User: The target is the bacterial secretion protein HlyD.

Target sequence: MNYKTLTLTLLLGLATHTNLQAEEMMHHEGHDMSQTGEMSEQAAMVMTKGVITRLDEGSGKVGIKHEAIENLKMPAMTMVFRVADPALLQDLKVGDAVRFHAENPAGKLTVTAIQPQ

Starting nanobody, numbered sequentially like the target: DVQLVESGGGLVQPGGSLRLSCAASGFTGGIPIMGWFRQAPGKEREFIGSISWSGGNTFYAVSEKGRFTISRDNSKNTLYLQMNSLRPEDTAVYYCAAVAWDPDGDATKYWGQGTLVTVSS

Folding the sequences together gives this model.
């Protein structure tokens, strides 16, 4: 086994633990990467409050003026997000107060749940 | 090209104060968010806090409370970290970071080279 293959394996095997390259400001500095056993209790979603500033159903995007997003370590600001499912936007309009959950998979800021307040 | 340059590190006695600066340049669309991290010898890089650039809103790590303050000066494109009541365990390399998003929501992350803070009698 040559060291090139070992390096690649290390990235694949340990990358989720030691990968601090992407999205470090918005990435888990949270420390509970105990991950083996039964511990995925972060299934409890962090919901963030915001107000819709823009809707683009055709391109699957939503603008939100939001409070701090704790799971992403983001301060309060206005941002454009992708949506995981365009159906999430169907009953929303600009100006709506909402609660939402966002993730940043592969560096792509994405709303995965959103509902009117 | 985007550049982040930290300055203001140095040797300080316990109980002292220090202000770090991070000069930002090369952002064509404005800077949406900036923040501070640190890395002590033998430890992983630790988030300190972040600030939204246009609104000046901050978010701090739970462990950082009344001793550190993040601020910015929009006219100079400069981020600050005011550190008070310094302790030996604050000894670390302090990094400035920025995240910018394109219209599609894709993030690009930028890091400075770091500035060393040593707290020692």
């Amino acid at each position: 086994m040559n060291y090139k293959t070992l390096t690649l394996t290390l990235l694949l095997g340990l990358a989720t633990h030691t990968n601090l390259q992407a999205e470090e400001m918005m990435h888990h500095e949270g420390h509970d990467m105990s991950q083996t056993g039964e511990m995925s209790e972060q299934a409890a979603m962090v919901m963030t409050k915001g107000v819709i500033t823009r809707l683009d159903e055709g391109s699957g995007k939503v603008g939100i003026k939001h409070e701090a997003i704790e799971n992403l370590k983001m301060p309060a600001m206005t941002m454009v997000f992708r949506v995981a499912d365009p159906a999430l936007l169907q009953d929303l309009k600009v100006g709506d107060a909402v609660r939402f959950h966002a993730e940043n998979p592969a560096g792509k800021l994405t709303v995965t749940a959103i509902q009117p307040q | 090209d985007v550049q982040l340059v930290e300055s203001g590190g140095g040797l300080v006695q316990p109980g002292g104060s220090l202000r770090l600066s991070c000069a930002a340049s090369g952002f064509t669309g404005g800077i949406p968010i900036m923040g501070w991290f640190r890395q002590a010898p033998g430890k992983e890089r630790e988030f300190i806090g972040s600030i939204s650039w246009s609104g000046g809103n901050t978010f701090y790590a739970v462990s950082e409370k009344g001793r550190f303050t993040i601020s910015r000066d929009n006219s100079k494109n400069t981020l600050y970290l005011q550190m008070n009541s310094l302790r030996p365990e604050d000894t670390a390399v302090y990094y400035c970071a920025a995240v910018a998003w394109d219209p599609d929501g894709d993030a690009t992350k930028y890091w400075g080279q770091g500035t060393l803070v040593t707290v020692s009698s």

Reply: Every structure and binding outcome here is predicted rather than measured.

User: What happens on changing the binder's proline 32 to leucine, in CDR1?

Reply: Predicted affinity increases greatly, and this candidate becomes the incumbent, the design that further changes build on. Proline only grazes the target's Met77, whereas leucine rests against its Met79 in a shifted pose. A longer nonpolar side chain probably reaches this methionine patch more easily.

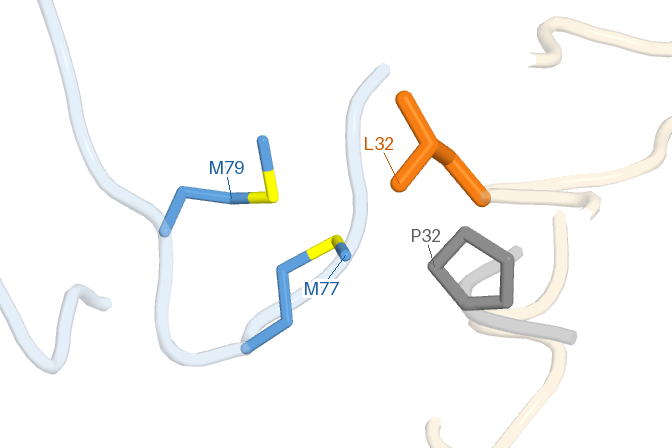
Proline 32 to leucine beside target Met77 and Met79, with the old side chain gray, the new one orange and target residues blue. Each close-up shows one of several predicted models, with close polar atoms joined by dashes; the text counts only contacts that most of the models share.

User: What about asparagine 57 to serine in CDR2, with valine 99 to tryptophan in CDR3?

Reply: This candidate ranks far lower, so the incumbent stays. Serine loses asparagine's hydrogen bond to the backbone of target Ala76. Tryptophan meets target Met74, Asn104 and Leu109, where valine has no consistent contact, and the pose moves. The lost bond, the added bulk or both could be responsible.

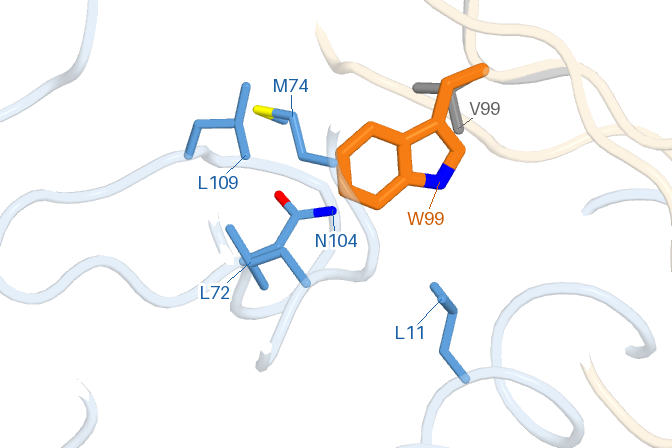
Valine 99 to tryptophan near target Met74, Asn104 and Leu109.

User: And asparagine 57 to tryptophan, with aspartate 106 to leucine in CDR3?

Reply: The pair is predicted to impair binding severely and is dropped. It removes the side chains that bond to the target's Ala76 backbone and form a salt bridge with its Lys108. No reliable pose emerges, so the new contacts are unknown.

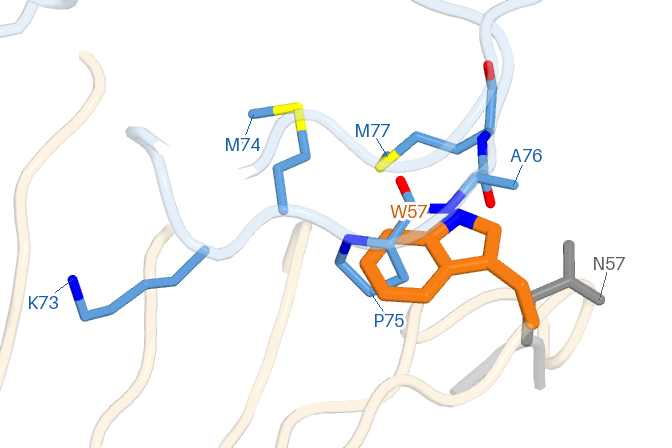
Asparagine 57 to tryptophan, laid onto the earlier pose beside target Pro75, Ala76 and Met77.

User: How does leucine 32 to phenylalanine fare?

Reply: It gives a much poorer predicted binder, and leucine stays. The ring still touches target Met79, but the binder shifts, gaining salt bridges from CDR3 while its Phe37 leaves target Lys73. A rigid ring may fit this patch less well than an aliphatic chain.

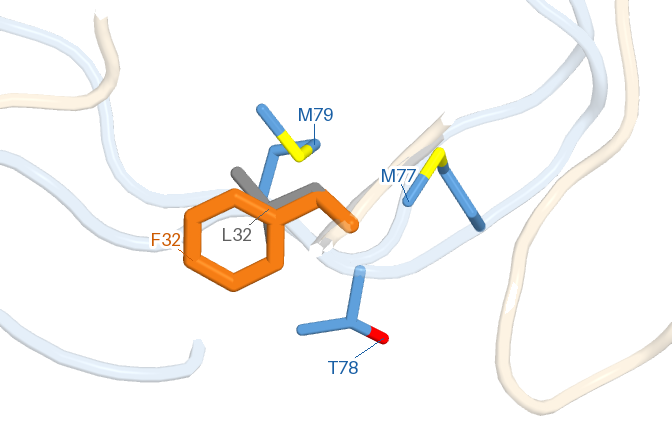
Leucine 32 to phenylalanine near target Met77, Thr78 and Met79.

User: What of isoleucine 51 to leucine plus threonine 58 to aspartate, both in CDR2?

Reply: Predicted affinity decreases sharply, and neither is kept. Both positions only brush target Pro75, before and after. The effect may be indirect: the pose moves, separating binder Leu32, Phe37 and Ser52 from target Met79, Lys73 and Pro75, respectively.

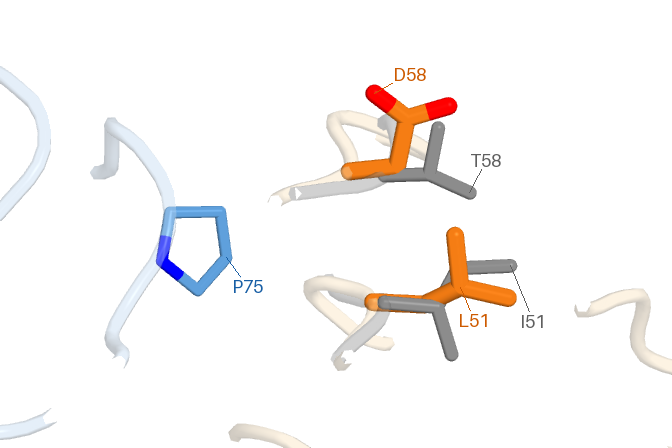
Isoleucine 51 to leucine and threonine 58 to aspartate, with target Pro75.

User: And serine 52 to tyrosine, in the same loop?

Reply: This is expected to be a far weaker binder, so the incumbent holds. Serine lies against target Pro75 and Met77. Tyrosine touches Pro75 and Ala76 and bonds to the latter's backbone, but in a different pose, suggesting that the original arrangement has no room for the ring.

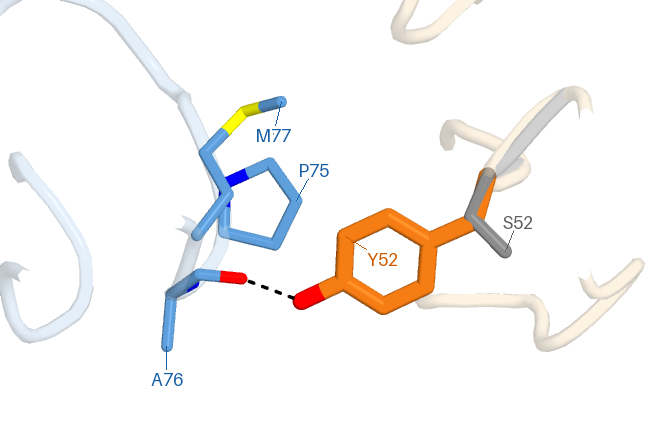
Serine 52 to tyrosine beside target Pro75, Ala76 and Met77.

User: What about serine 52 to alanine, with tryptophan 101 to tyrosine in CDR3?

Reply: Together they are predicted to improve binding, and both enter the incumbent. Alanine keeps serine's contact with target Met77, though not with Pro75. Where tryptophan leans on target Met79, tyrosine sits against Val80 and hydrogen-bonds to its backbone. Binder Val99 also reaches target Leu109, and binder Asp102 pairs with target Lys108. The new hydrogen bond may help anchor CDR3, but neither change can be credited alone.

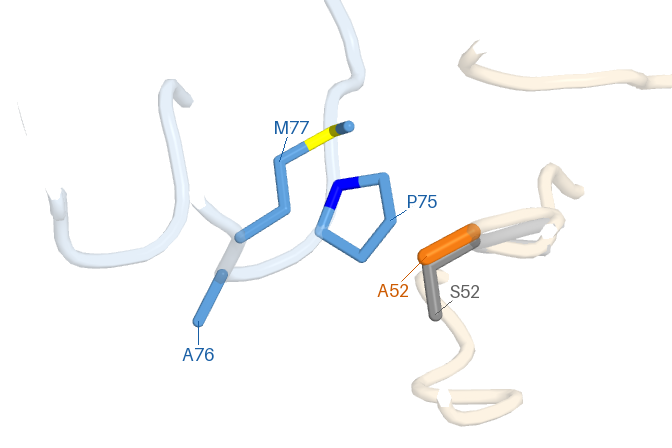
Serine 52 to alanine beside target Pro75, Ala76 and Met77.

User: What does isoleucine 33 to alanine do in CDR1?

Reply: It ranks higher and is carried forward. Alanine gives up target Met77 but still touches Met74 and Pro75, and binder Val99 now reaches that same Met74. Trimming this side chain plausibly lets the surrounding surfaces settle together.

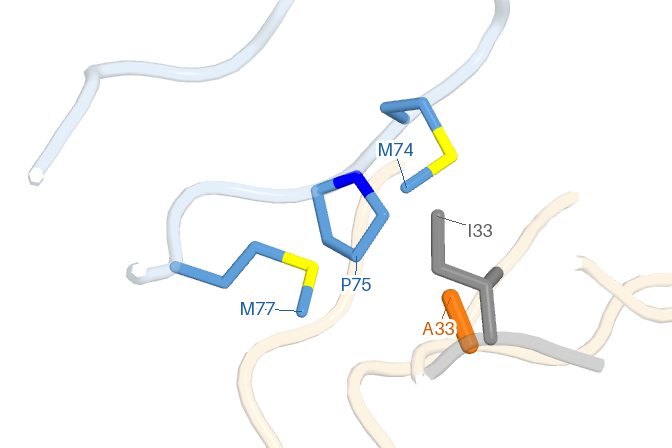
Isoleucine 33 to alanine near target Met74, Pro75 and Met77.

User: And aspartate 104 to tyrosine, in CDR3?

Reply: Predicted affinity is essentially unchanged, so aspartate stays. Either residue bonds to target Lys61 through its own backbone, which may explain why the side chain matters little. Binder Asp106 loses its salt bridge to target Lys108 without an evident net cost.

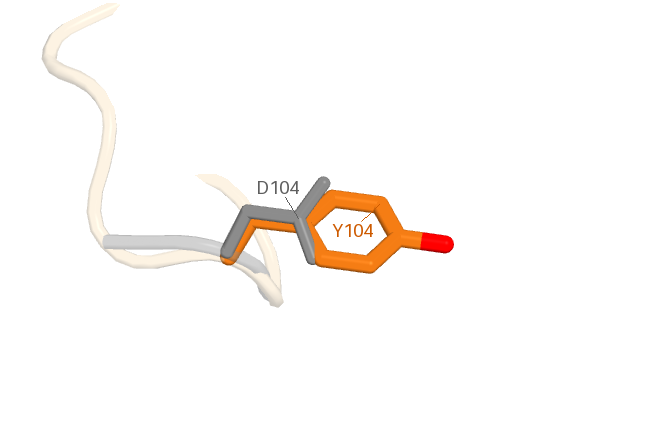
Aspartate 104 to tyrosine, with no target residue close enough to draw.

User: What does isoleucine 51 to leucine do on its own?

Reply: It ranks about level with the incumbent and is not adopted. Both isomers merely skim target Pro75, though the pose shifts. This points toward Asp58, or the combination, as the trouble in the earlier pair, although the binder has since changed elsewhere.

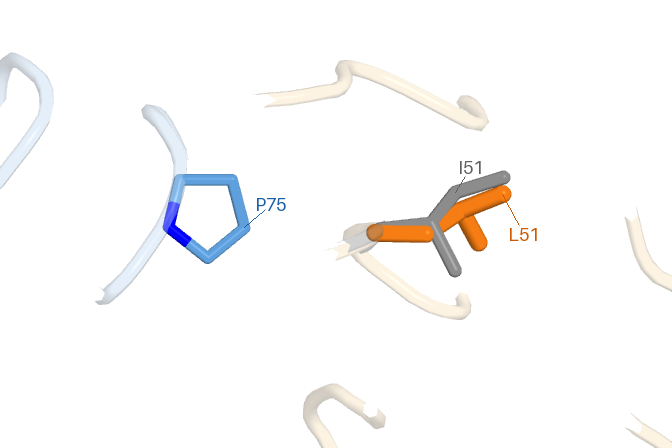
Isoleucine 51 to leucine near target Pro75.

User: How about threonine 108 to arginine, in CDR3?

Reply: Binding is predicted to stay much the same, and threonine remains. It hardly reaches target Gly107 and Lys108, while arginine lies against that lysine. Bringing two positive charges together may cancel the benefit of closer contact, and binder Asp102 loses its salt bridge to the same lysine.

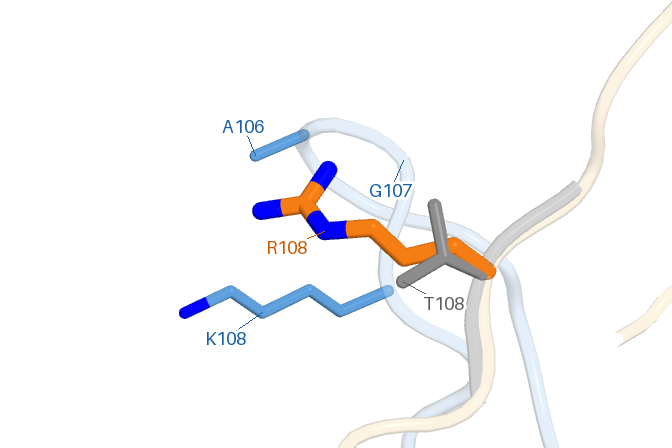
Threonine 108 to arginine near target Ala106, Gly107 and Lys108.

User: And leucine 32 to isoleucine?

Reply: This is a comparable predicted binder, so leucine is retained. Both touch target Met77 and Met79, suggesting that the patch accepts either branching pattern in an aliphatic side chain of this size.

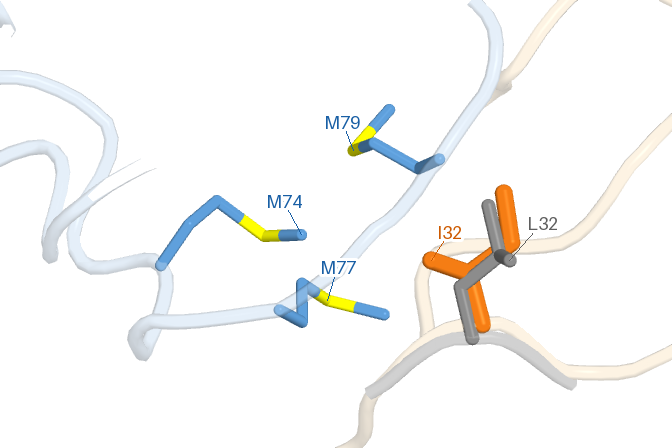
Leucine 32 to isoleucine near target Met74, Met77 and Met79.

User: What follows from alanine 107 to isoleucine, in CDR3?

Reply: Predicted affinity decreases, and alanine stays. Isoleucine preserves the backbone-to-backbone hydrogen bond with target Leu109 and adds contacts with Met79, Phe81 and Leu109. However, the pose shifts, breaking the bonds from binder Asp104 to target Lys61 and from binder Lys109 to target Gly107. The extra bulk seems to displace the loop.

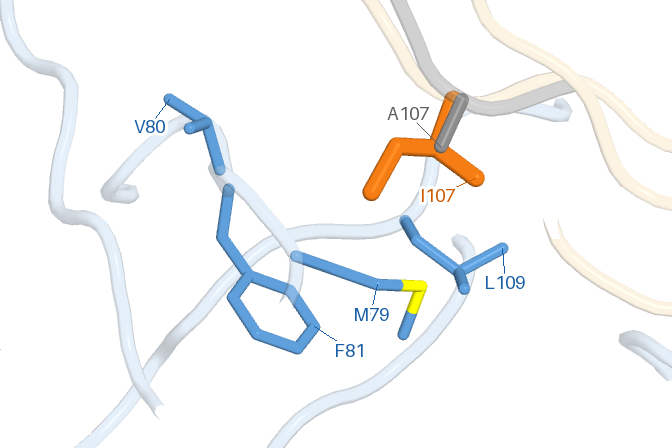
Alanine 107 to isoleucine near target Met79, Phe81 and Leu109.

User: What about leucine 32 to valine with threonine 108 to tyrosine?

Reply: The candidate ranks far below the incumbent and is set aside. Valine keeps leucine's contacts with target Met77 and Met79. Tyrosine, unlike threonine, reaches target Lys73 and bonds to its backbone. In the shifted pose, binder Tyr101 loses its bond to target Val80. That may contribute, but either change could be the cause.

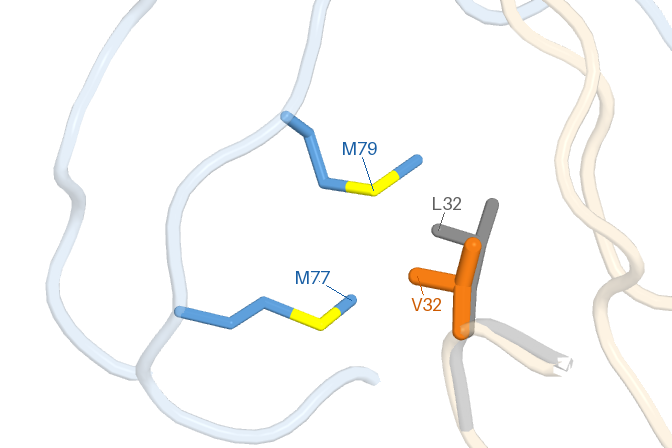
Leucine 32 to valine beside target Met77 and Met79.

User: And leucine 32 to tryptophan with aspartate 104 to glycine?

Reply: This is expected to be a weaker binder, so neither is kept. Tryptophan adds target Val80 to leucine's two methionine contacts, while binder Tyr101 loses its hold on Val80, perhaps crowded out. Glycine lacks aspartate's bond to target Lys61 and may loosen the loop. The two effects cannot be separated.

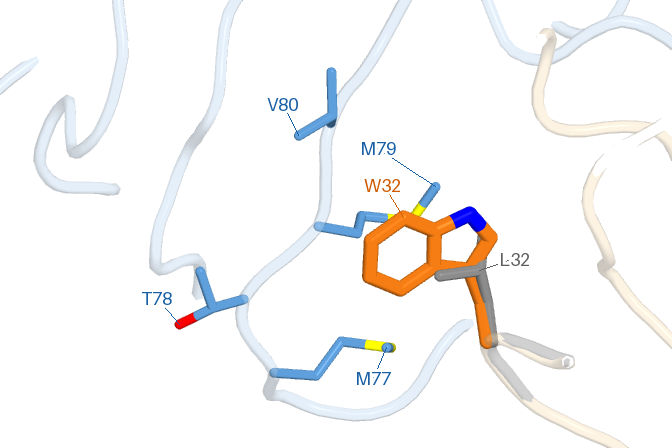
Leucine 32 to tryptophan near target Met77, Met79 and Val80.

User: How does alanine 107 to aspartate compare?

Reply: It is predicted to impair binding greatly, leaving the incumbent in place. Aspartate touches target Leu109 but loses alanine's backbone bond to it. As the pose moves, binder Val99 leaves target Met74 and Leu109, and binder Tyr101 no longer bonds to target Val80. A charge is probably costly against this nonpolar surface.

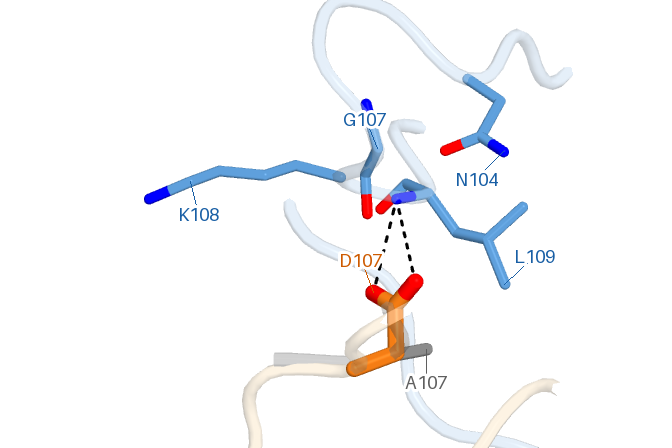
Alanine 107 to aspartate near target Asn104, Gly107, Lys108 and Leu109.

User: And serine 50 to threonine, in CDR2?

Reply: Predicted affinity holds steady, and serine stays. Both residues hydrogen-bond to the backbone of target Lys73. Threonine retains a hydroxyl, and its extra methyl group appears to be tolerated.

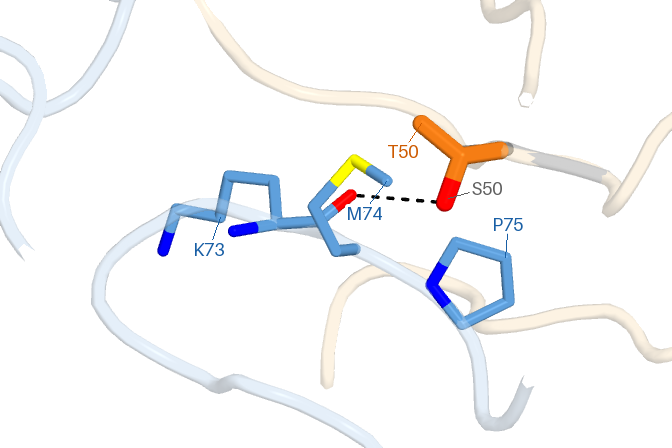
Serine 50 to threonine beside target Lys73, Met74 and Pro75.

User: What about phenylalanine 59 to isoleucine, also in CDR2?

Reply: The two rank about equally, so phenylalanine remains. Isoleucine loses target Ala68 and Glu70 in a shifted pose but still covers Lys73, Met74 and Pro75. Nonpolar contact with those three may be enough, without an aromatic ring.

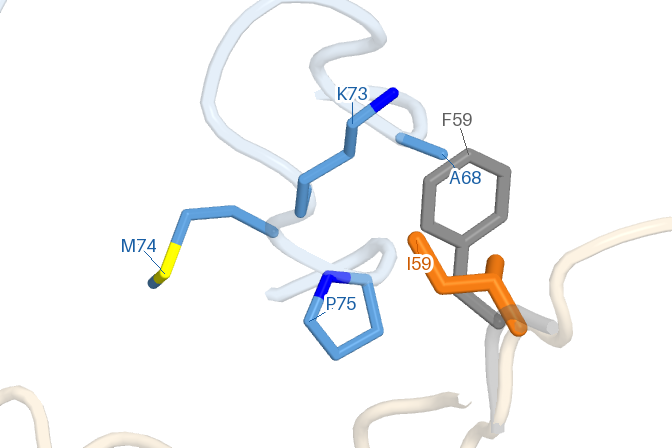
Phenylalanine 59 to isoleucine near target Ala68, Lys73, Met74 and Pro75.

User: And phenylalanine 59 to glutamine with alanine 107 to phenylalanine?

Reply: This is a far poorer predicted binder, and the incumbent stands. Glutamine loses target Glu70 and trades close contact with Met74 for a bond to its backbone. The new phenylalanine meets target Met74, Asn104 and Leu109, and its backbone bonds to Gly107 instead of Leu109. The pose shifts, and binder Leu32, Ala33 and Val99 each lose a nonpolar contact. Crowding at binder position 107 would fit the isoleucine result there, but glutamine may contribute too.

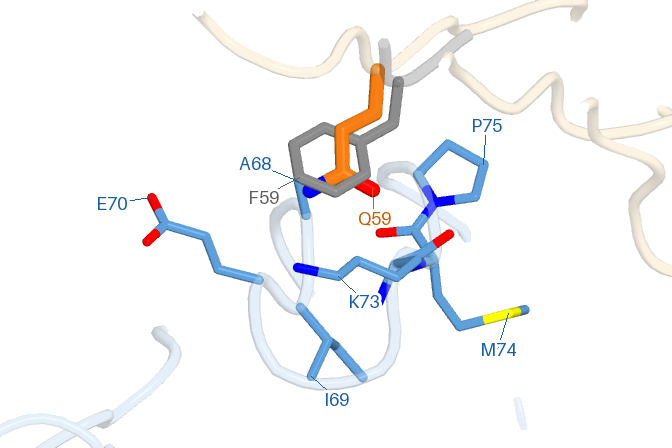
Phenylalanine 59 to glutamine near target Ala68, Glu70, Lys73, Met74 and Pro75.

User: Which design ranks highest overall?

Reply: The incumbent, which is expected to be a far stronger binder than the start and has a confidently predicted interface. It carries proline 32 to leucine, isoleucine 33 to alanine, serine 52 to alanine and tryptophan 101 to tyrosine.

Its sequence: DVQLVESGGGLVQPGGSLRLSCAASGFTGGILAMGWFRQAPGKEREFIGSIAWSGGNTFYAVSEKGRFTISRDNSKNTLYLQMNSLRPEDTAVYYCAAVAYDPDGDATKYWGQGTLVTVSS

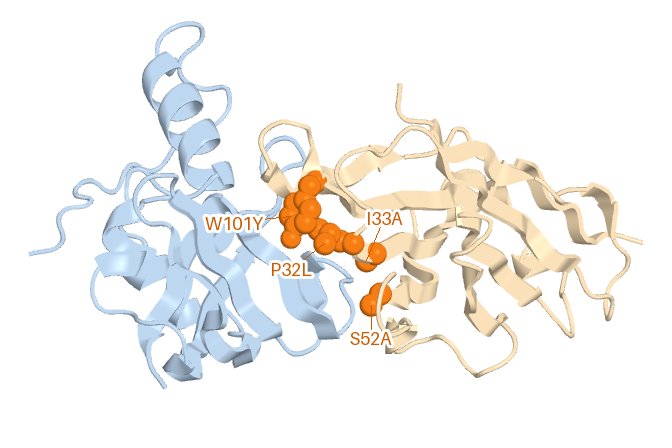
The whole final complex, with the target pale blue, the binder pale orange and side chains that differ from the start as orange spheres.

User: What does this target want from a binder?

Reply: The predictions favor a close, uncrowded fit over the target's Met74, Pro75, Met77 and Met79. On the binder, that means leucine or isoleucine at 32, small residues such as alanine at 33 and 52, and phenylalanine or isoleucine at 59. Serine or threonine at 50 and asparagine at 57 add hydrogen bonds to the target's backbone.

In CDR3, the favored design sets Val99 against target Met74 and Leu109, bonds Tyr101 to target Val80, and keeps a small Ala107 whose backbone pairs with target Leu109. Binder Asp102 and Asp106 complement the positive patch formed by target Lys61, Arg82 and Lys108.

The predictions disfavor phenylalanine at binder position 32, tyrosine at 52, and bulk or negative charge at 107. Larger side chains often gain contacts of their own, yet tend to rank lower when the pose shifts and existing contacts break.